# Nanobody substitutions against a Schlafen AlbA-2 domain-containing protein

Target, a Schlafen AlbA-2 domain-containing protein from Coriobacteriia: MEDEHTEHKRSTSELCEGMESVASTLNKPDHGTLYFGVRPSDGEVTGQDVSEKTLRDVSQAFTNRIEPRVYPTIDRLVTEDGKAFIRASFSGDERPYACDGRYRIRSADEDLPMSAAVLEQMPAFSKAR

Starting nanobody, numbered sequentially along the chain: QVQLVESGGGLVQAGGSLRLSCAASGRTLSGYIIGWFRQAPGKEREFVAAIFWSVRVKYYADSVKGRFTISRDNAKNTVYLQMNSLKPEDTAVYYCAAGPGPEVDPSRPEEYAYWGQGTQVTVSS

Folding the sequences together gives this model.
Amino acid sequence: MEDEHTEHKRSTSELCEGMESVASTLNKPDHGTLYFGVRPSDGEVTGQDVSEKTLRDVSQAFTNRIEPRVYPTIDRLVTEDGKAFIRASFSGDERPYACDGRYRIRSADEDLPMSAAVLEQMPAFSKAR
Amino acid sequence: QVQLVESGGGLVQAGGSLRLSCAASGRTLSGYIIGWFRQAPGKEREFVAAIFWSVRVKYYADSVKGRFTISRDNAKNTVYLQMNSLKPEDTAVYYCAAGPGPEVDPSRPEEYAYWGQGTQVTVSS
């Protein structure tokens, strides 16, 4: 199941939503794992096509959408019955993180808009960014 | 960074059951695969079962399929191995291991970065 550290997406068709969850998770708790090819409701691997291009697209989404920059570990994994899925592991200590210029924060397994009060408390935000 | 402590081993008669526990501490196990291996005297360490921490993926060695069940309790940061229908050839020291590698082959001990100290399981005939 999803939790404060883990997000499941059915496929990389949800790459943008995945990046929102990455930024939210970096803001709290500050590290996590994002999976593609996994059913969100129960964590079952349903699989997707995973090519070198697929992995590059995920890597580029981190680079292009997340600010400050974070460098994930991105792995192609395969179940015993041959279903491929993707695991992206990430961490960071330069809060606040934005996805496409917007700030969100993780609460349980949800990504919520970050209030101005919470945003002002973030270390890097108060340094006159 | 990850510490693993096994418990639940002991002496049991053939046909009996035991449940092993692997309690993890240190960093979160999100993204990790957790495995059980065993080593009988004079033999190489062999794969038993593995489970992903955050997705529903499990692996079993052929020799234990249908008899052993791996599971996890994320709230307790613990992985379990339920061993049923035990045979004398199951006698071994059982080790818990964790591996975050990019292409983890669950059956290869070299893919696991962290290991517990082991717990003895002895199955008498």
């Amino acid at each position: 199941m999803e939790d404060e550290h883990t997000e499941h997406k059915r496929s990389t068709s949800e790459l943008c939503e995945g990046m929102e969850s990455v930024a939210s998770t970096l803001n709290k708790p500050d590290h996590g794992t994002l999976y593609f090819g996994v059913r969100p409701s129960d964590g079952e691997v349903t699989g997707q096509d995973v090519s070198e291009k697929t992995l590059r697209d995920v890597s580029q989404a981190f680079t292009n959408r997340i600010e400050p920059r974070v460098y994930p570990t991105i792995d192609r994994l395969v179940t015993e019955d041959g279903k491929a899925f993707i695991r992206a592991s990430f961490s960071g200590d330069e809060r606040p993180y934005a996805c496409d210029g917007r700030y969100r924060i993780r609460s349980a397994d949800e990504d919520l808009p970050m209030s101005a009060a919470v945003l002002e408390q973030m270390p890097a935000f108060s340094k006159a960014r | 960074q990850v510490q693993l402590v096994e418990s639940g081993g002991g002496l049991v008669q053939a046909g009996g059951s035991l449940r092993l526990s692997c309690a993890a501490s240190g960093r979160t196990l999100s993204g990790y695969i957790i495995g059980w291996f065993r080593q009988a005297p004079g033999k190489e360490r062999e794969f038993v079962a593995a489970i992903f921490w955050s997705v529903r993926v499990k692996y079993y060695a052929d020799s234990v399929k249908g008899r052993f069940t791996i599971s996890r309790d994320n709230a307790k940061n613990t992985v379990y191995l339920q061993m049923n229908s035990l045979k004398p050839e199951d006698t071994a020291v059982y080790y818990c291991a964790a591996g975050p590698g990019p292409e983890v082959d669950p059956s290869r001990p070299e893919e696991y970065a962290y290991w517990g100290q082991g717990t003895q399981v002895t199955v008498s005939s």

All structures and binding changes below were computed, not observed in experiments.

## Variant 1: G31P, K58T

In the binder, the backbone of Gly31 (CDR1) hydrogen-bonded to target Arg87, and Lys58 (CDR2) grazed target Glu80. The variant was predicted to bind about as well as the starting design, which remained the incumbent. Pro31 kept the bond and added packing against target Thr33, while Thr58 stayed peripheral, with no net benefit.

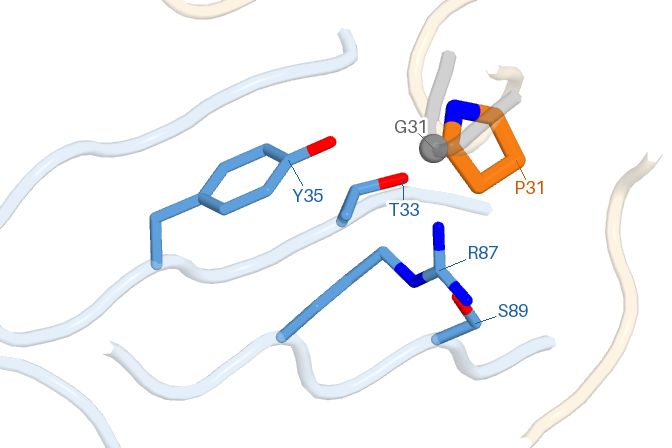
G31P near target Thr33 and Arg87, with the old side chain gray, the new one orange and target residues blue. Throughout, dashed lines are the polar contacts of just the one model drawn; some don't hold up in repeat predictions, and the text doesn't count them.

## Variant 2: Y32E, K58N, Y59K

Binder Tyr59 (CDR2) hydrogen-bonded to the backbone of target Val78 and lay against Glu80. Binder Lys58 only brushed that glutamate, and Tyr32 (CDR1) had no stable contact. The substitutions left the nanobody about as good a binder in the prediction and were not kept. Lys59 lost the hydrogen bond, and binder Ser30 and Phe52 lost a bond to target Thr33 and packing with Leu77, respectively. The contacts did not explain why these losses were tolerated.

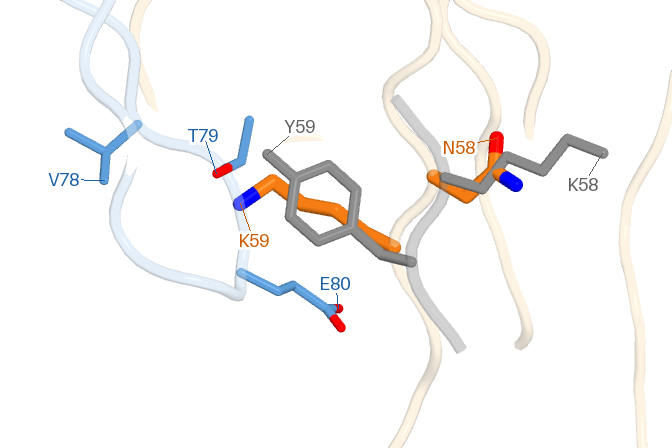
Y59K and K58N beside target Val78, Thr79 and Glu80.

## Variant 3: S30L, G31R

In CDR1, Ser30 hydrogen-bonded to target Thr6 and Thr33 and rested against His5, while the binder's Gly31 backbone bonded to target Arg87. The change greatly decreased predicted affinity, and no reliable binding pose emerged. Leucine lacks serine's hydroxyl, and either larger side chain may have crowded the target's strands.

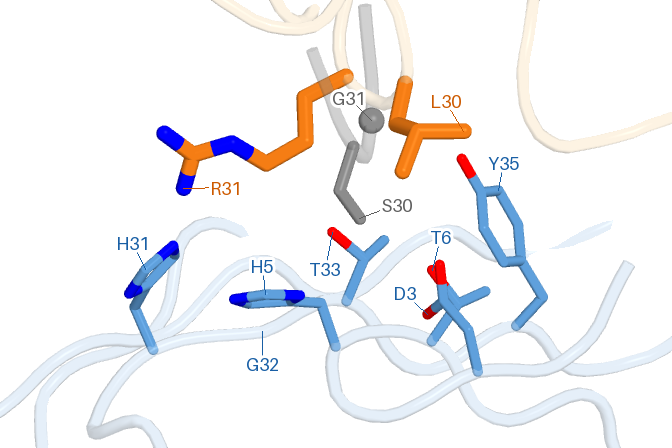
G31R and S30L near target His5, Thr6 and Thr33.

## Variant 4: F52E, P102T

Binder Phe52 (CDR2) packed against target Leu77 and Phe85, while Pro102 (CDR3) skimmed target Leu77 and Arg87. The variant was expected to bind far less tightly than the incumbent. It could not be placed with confidence. A carboxylate facing a hydrophobic patch was a plausible cause, although P102T may have contributed.

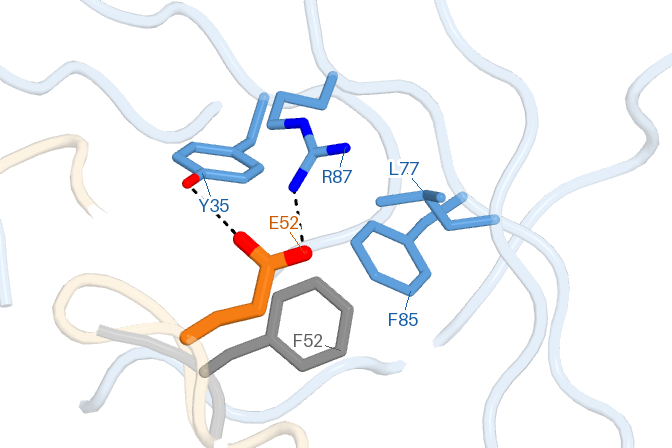
F52E beside target Tyr35, Leu77, Phe85 and Arg87.

## Variant 5: V57A, P102S

Binder Val57 (CDR2) sat against target Val45 and Phe85, and binder Pro102 lay at the edge of the interface. The substitutions left the nanobody a stronger predicted binder, and it became the incumbent. Ala57 only grazed target Val45 and Thr79, as binder Ser102 did Asp75 and Arg87. However, binder Tyr59 and Val104 gained packing against target Thr79 and Leu77, respectively. A smaller side chain or a freer CDR3 may have let these neighbors settle closer.

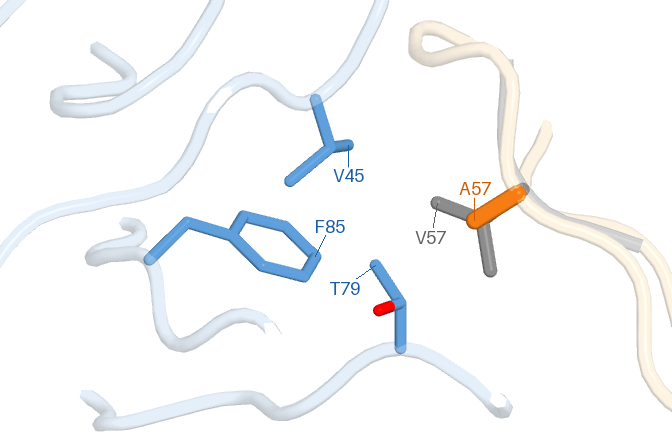
V57A near target Val45, Thr79 and Phe85.

## Variant 6: Y59L, S102N

Binder Tyr59 now lay against target Thr79 and Glu80 while bonding to the Val78 backbone; binder Ser102 made only glancing contacts. The change sharply lowered computed affinity and left the pose uncertain. Losing the tyrosine's hydrogen bond seemed an insufficient explanation, since variant 2 had tolerated lysine there. Leucine's branched shape or Asn102 may have mattered more.

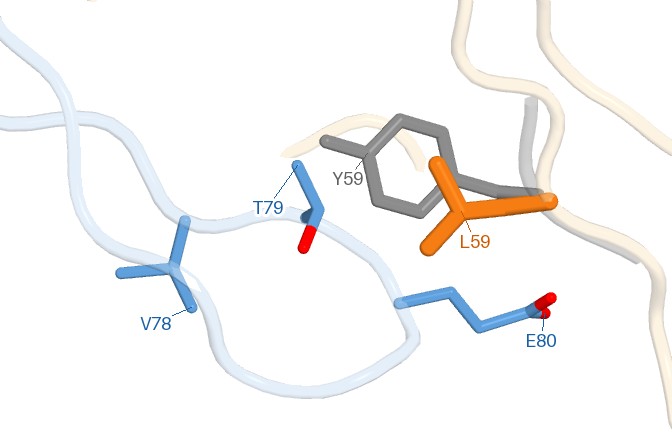
Y59L, overlaid on the earlier design's pose, beside target Val78, Thr79 and Glu80.

## Variant 7: G31N, R56P, S102V

Binder Arg56 (CDR2) formed salt bridges with target Asp42 and Glu44 and a backbone-to-backbone hydrogen bond with Gly43. Binder Gly31 bonded to target Arg87, which binder Ser102 brushed. The variant was predicted to bind far less tightly than the incumbent, with no dependable pose. Proline has neither a positive charge nor a backbone NH, making R56P a reasonable but unproven suspect.

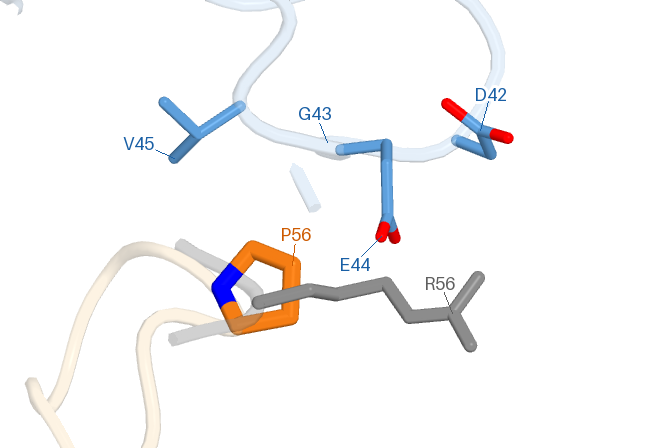
R56P beside target Asp42, Gly43, Glu44 and Val45.

## Variant 8: S54Q, R56G, G101R

Binder Ser54 (CDR2) touched target Tyr35 and bonded through its backbone to His8. Binder Arg56 held the target's acidic loop, and Gly101 (CDR3) grazed target Leu77 and Arg87. The substitutions left a much weaker binder in the model, and its placement was unresolved. Lost salt bridges or added bulk at two small positions could have been responsible.

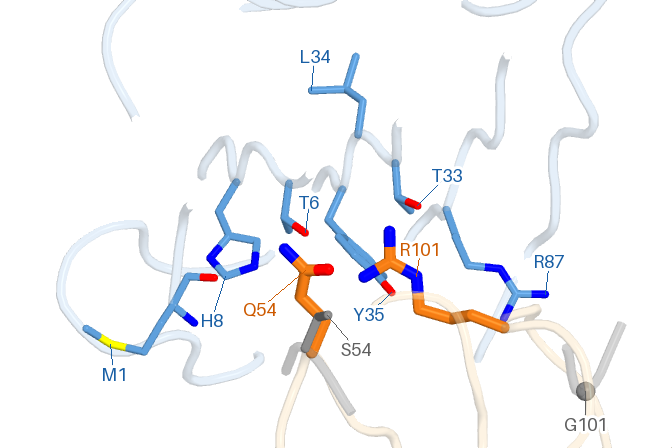
S54Q and G101R, overlaid on the earlier design's pose, near target His8, Tyr35 and Arg87.

## Variant 9: S54Q, G101I, V104I

Binder Ser54 contacted target His8 and Tyr35. In CDR3, Val104 packed against target Leu77, which Gly101 scarcely reached. The change decreased predicted affinity and gave no trustworthy pose. Because binder Arg56 was intact this time, the result suggested that enlarging one or more of these positions carried its own cost.

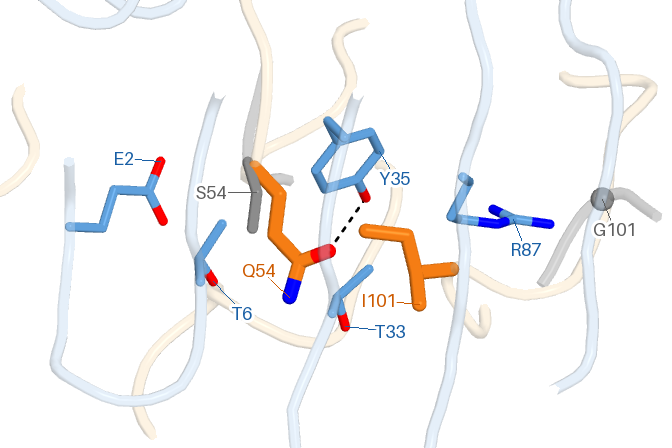
S54Q and G101I near target Thr6, Tyr35 and Arg87.

## Variant 10: G31P, P100L

Binder Gly31 and Pro100 (CDR3) both hydrogen-bonded through their backbones to target Arg87. The variant was expected to bind far more tightly than the incumbent and replaced it. Both bonds survived, Pro31 packed against target Thr33, and the backbone of binder Ser30 gained a bond to target Tyr35. Proline may have stiffened CDR1 favorably while leucine relaxed CDR3. G31P had brought no net gain alongside K58T in the starting design, so the credit could not be assigned.

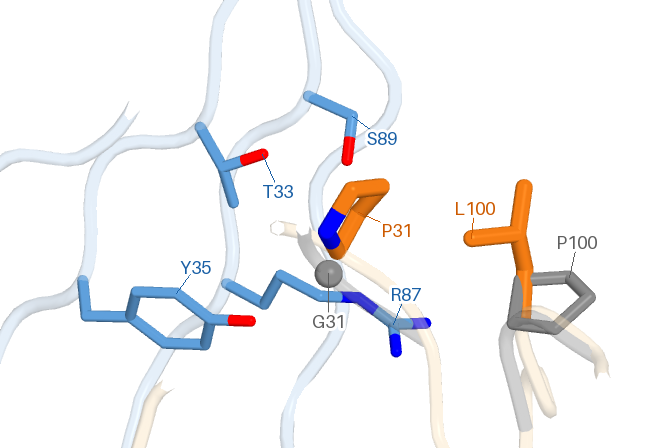
G31P and P100L beside target Thr33, Tyr35 and Arg87.

## Variant 11: F52N, S54P

Binder Phe52 covered target Leu77 and Phe85, and binder Ser54 met target His8 and Tyr35. The pair left the nanobody a far weaker predicted binder, without a credible pose. Asparagine probably covered the hydrophobic patch poorly, and proline may have distorted the backbone that bonded to target His8.

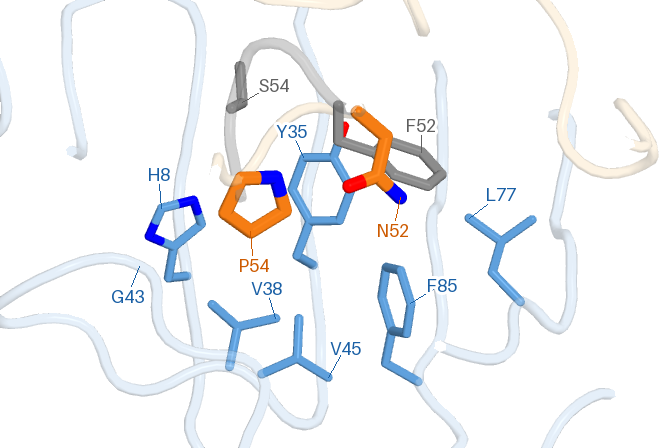
S54P and F52N, overlaid on the earlier design's pose, near target His8, Tyr35, Leu77 and Phe85.

## Variant 12: P31W, S54L, L100D

The backbones of binder Pro31 and Leu100 bonded to target Arg87, with the proline also touching target Thr33. Binder Ser54 adjoined target His8 and Tyr35. The change greatly reduced modelled affinity, and no pose was well supported. Tryptophan or leucine may have been too large, and any attraction between Asp100 and the target's arginine evidently did not compensate.

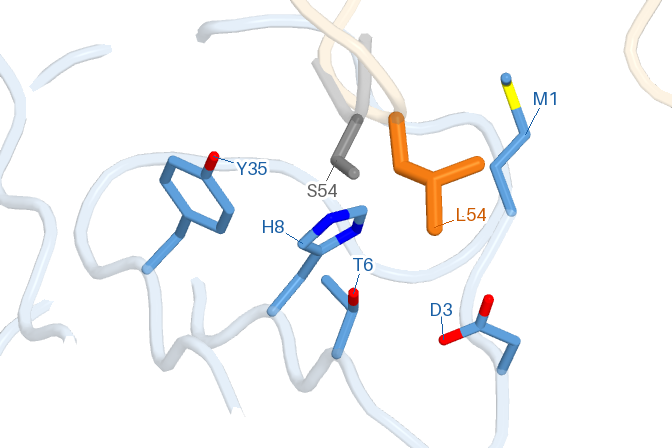
S54L near target Thr6, His8 and Tyr35.

## Variant 13: K58T, G101A

Binder Lys58 lightly touched target Glu80, and the binder's Gly101 backbone now bonded to target Arg87. The variant was predicted to bind less tightly than the incumbent. Thr58 kept its marginal contact, but Ala101 lost the hydrogen bond. That bond may have required a conformation easier for glycine, though a cost from K58T was not excluded.

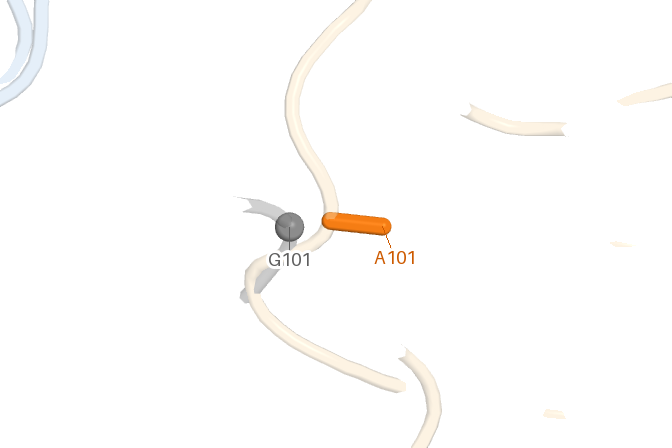
G101A, with no target residue near enough to be drawn.

## Variant 14: T28P, F52I

Binder Thr28 (CDR1) leaned on target His5, and binder Phe52 on target Leu77 and Phe85. The substitutions left a much weaker binder by computation, with an uncertain placement. Isoleucine is hydrophobic but branched, so position 52 may have needed a flat ring. Alternatively, Pro28 may have disturbed CDR1.

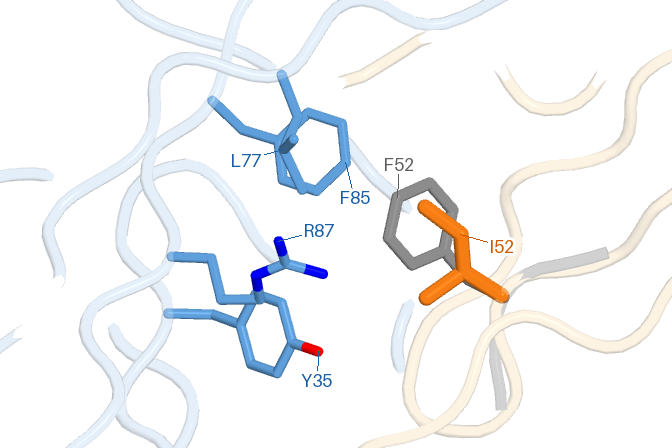
F52I beside target Tyr35, Leu77, Phe85 and Arg87.

## Variant 15: F52H, S54G, V104G

Binder Phe52 and Val104 both contacted target Leu77, the former also reaching Phe85. Binder Ser54 met target His8 and Tyr35. The change increased predicted affinity, and the variant became the incumbent.

His52 retained packing with target Phe85, Gly54 kept the backbone bond to target His8, and Gly104 had no lasting contact. Binder Arg27 and Thr28 gained packing against target His31, and framework Lys65 formed a salt bridge with target Glu80. Binder Ser30 and Gly101 lost their bonds to target Thr6 and Arg87, respectively. The smaller residues may have let the nanobody reseat while keeping an aromatic ring at position 52.

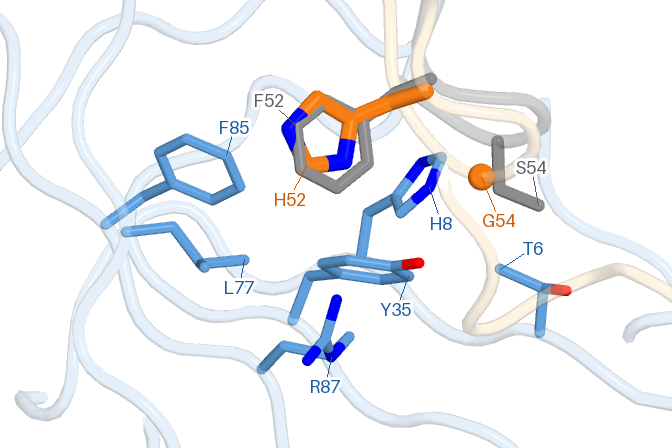
S54G and F52H near target His8, Tyr35, Leu77 and Phe85.

## Variant 16: G54S, A57L, S102V

In the binder, Gly54 bonded to target His8, Ala57 skimmed target Val45 and Thr79, and Ser102 now hydrogen-bonded to target Asp75. The variant was expected to bind far less tightly than the incumbent and could not be reliably positioned. Earlier incumbents had accommodated Ser54, so crowding by Leu57 or loss of the hydroxyl at position 102 seemed likelier causes.

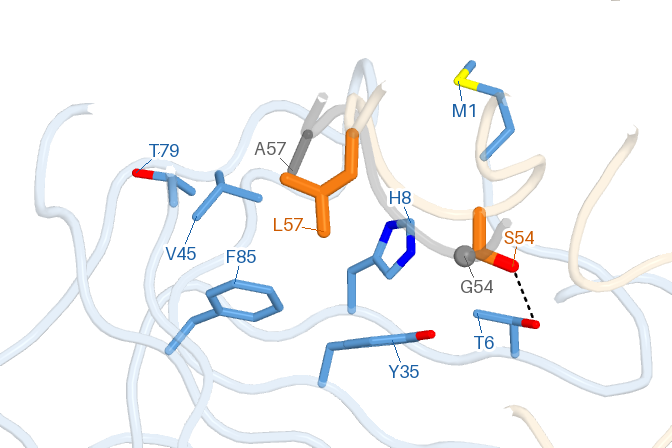
G54S and A57L near target His8, Val45, Thr79 and Phe85.

## Variant 17: Y59W, G101P

Binder Tyr59 lay along target Val78, Thr79 and Glu80, bonding to the Val78 backbone, while binder Gly101 grazed target Leu77. The substitutions left the nanobody a far weaker predicted binder. Trp59 kept only the Glu80 packing. Binder Arg27 and His52 lost packing with target His31 and Phe85, and binder Leu100 lost its bond to target Arg87. New contacts joined binder Ser30, His52 and Glu103 to target Thr6, Tyr35 and Arg76, respectively. The larger ring or stiffer CDR3 may have shifted the interface into a poorer fit.

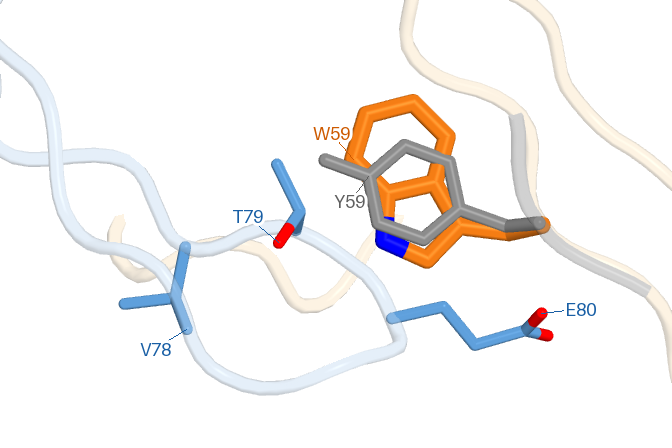
Y59W beside target Val78, Thr79 and Glu80.

## The final design

Variant 15 was the best overall and was predicted to bind far more tightly than the start, with a confidently modelled interface. It carried G31P, F52H, S54G, V57A, P100L, P102S and V104G.

Final sequence: QVQLVESGGGLVQAGGSLRLSCAASGRTLSPYIIGWFRQAPGKEREFVAAIHWGVRAKYYADSVKGRFTISRDNAKNTVYLQMNSLKPEDTAVYYCAAGLGSEGDPSRPEEYAYWGQGTQVTVSS

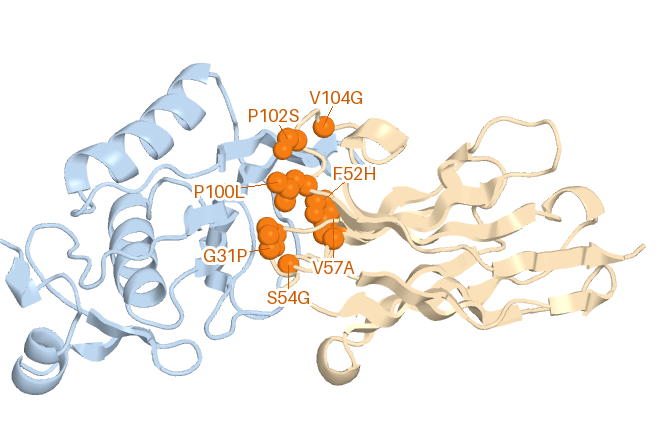
The whole final complex, with the target pale blue, the binder pale orange and side chains differing from the start as orange spheres.

## What the predictions favored

In CDR2, the predictions favored an aromatic ring at position 52 against target Phe85 and small residues at 54 and 57. Binder Val55, never varied, supplied hydrophobic packing against target Tyr35, Val38, Val45 and Phe85. Arginine at 56 suited the target's Asp42–Glu44 loop, and tyrosine at 59 suited its Val78–Glu80 stretch, although lysine was tolerated once. Framework Tyr60 and Lys65 added a backbone bond and a salt bridge to target Glu80.

In CDR1, the favored arrangement put Arg27 and Thr28 against target His31, a serine at 30 bonding to target Thr33 and Tyr35, and proline at 31. The backbones of binder Pro31 and Leu100 both held target Arg87. CDR3 fared best with glycine at 101 and a small hydrogen-bond donor, Ser102, facing target Asp75.

Because every variant combined substitutions, these preferences remained inferences. The predictions argued against bulk at binder positions 30, 31, 54 and 57, nonaromatic residues at 52, leucine or tryptophan at 59, and replacing Arg56 or Gly101. Overall, they favored compact side chains that let the binder's backbone hydrogen-bond to the target.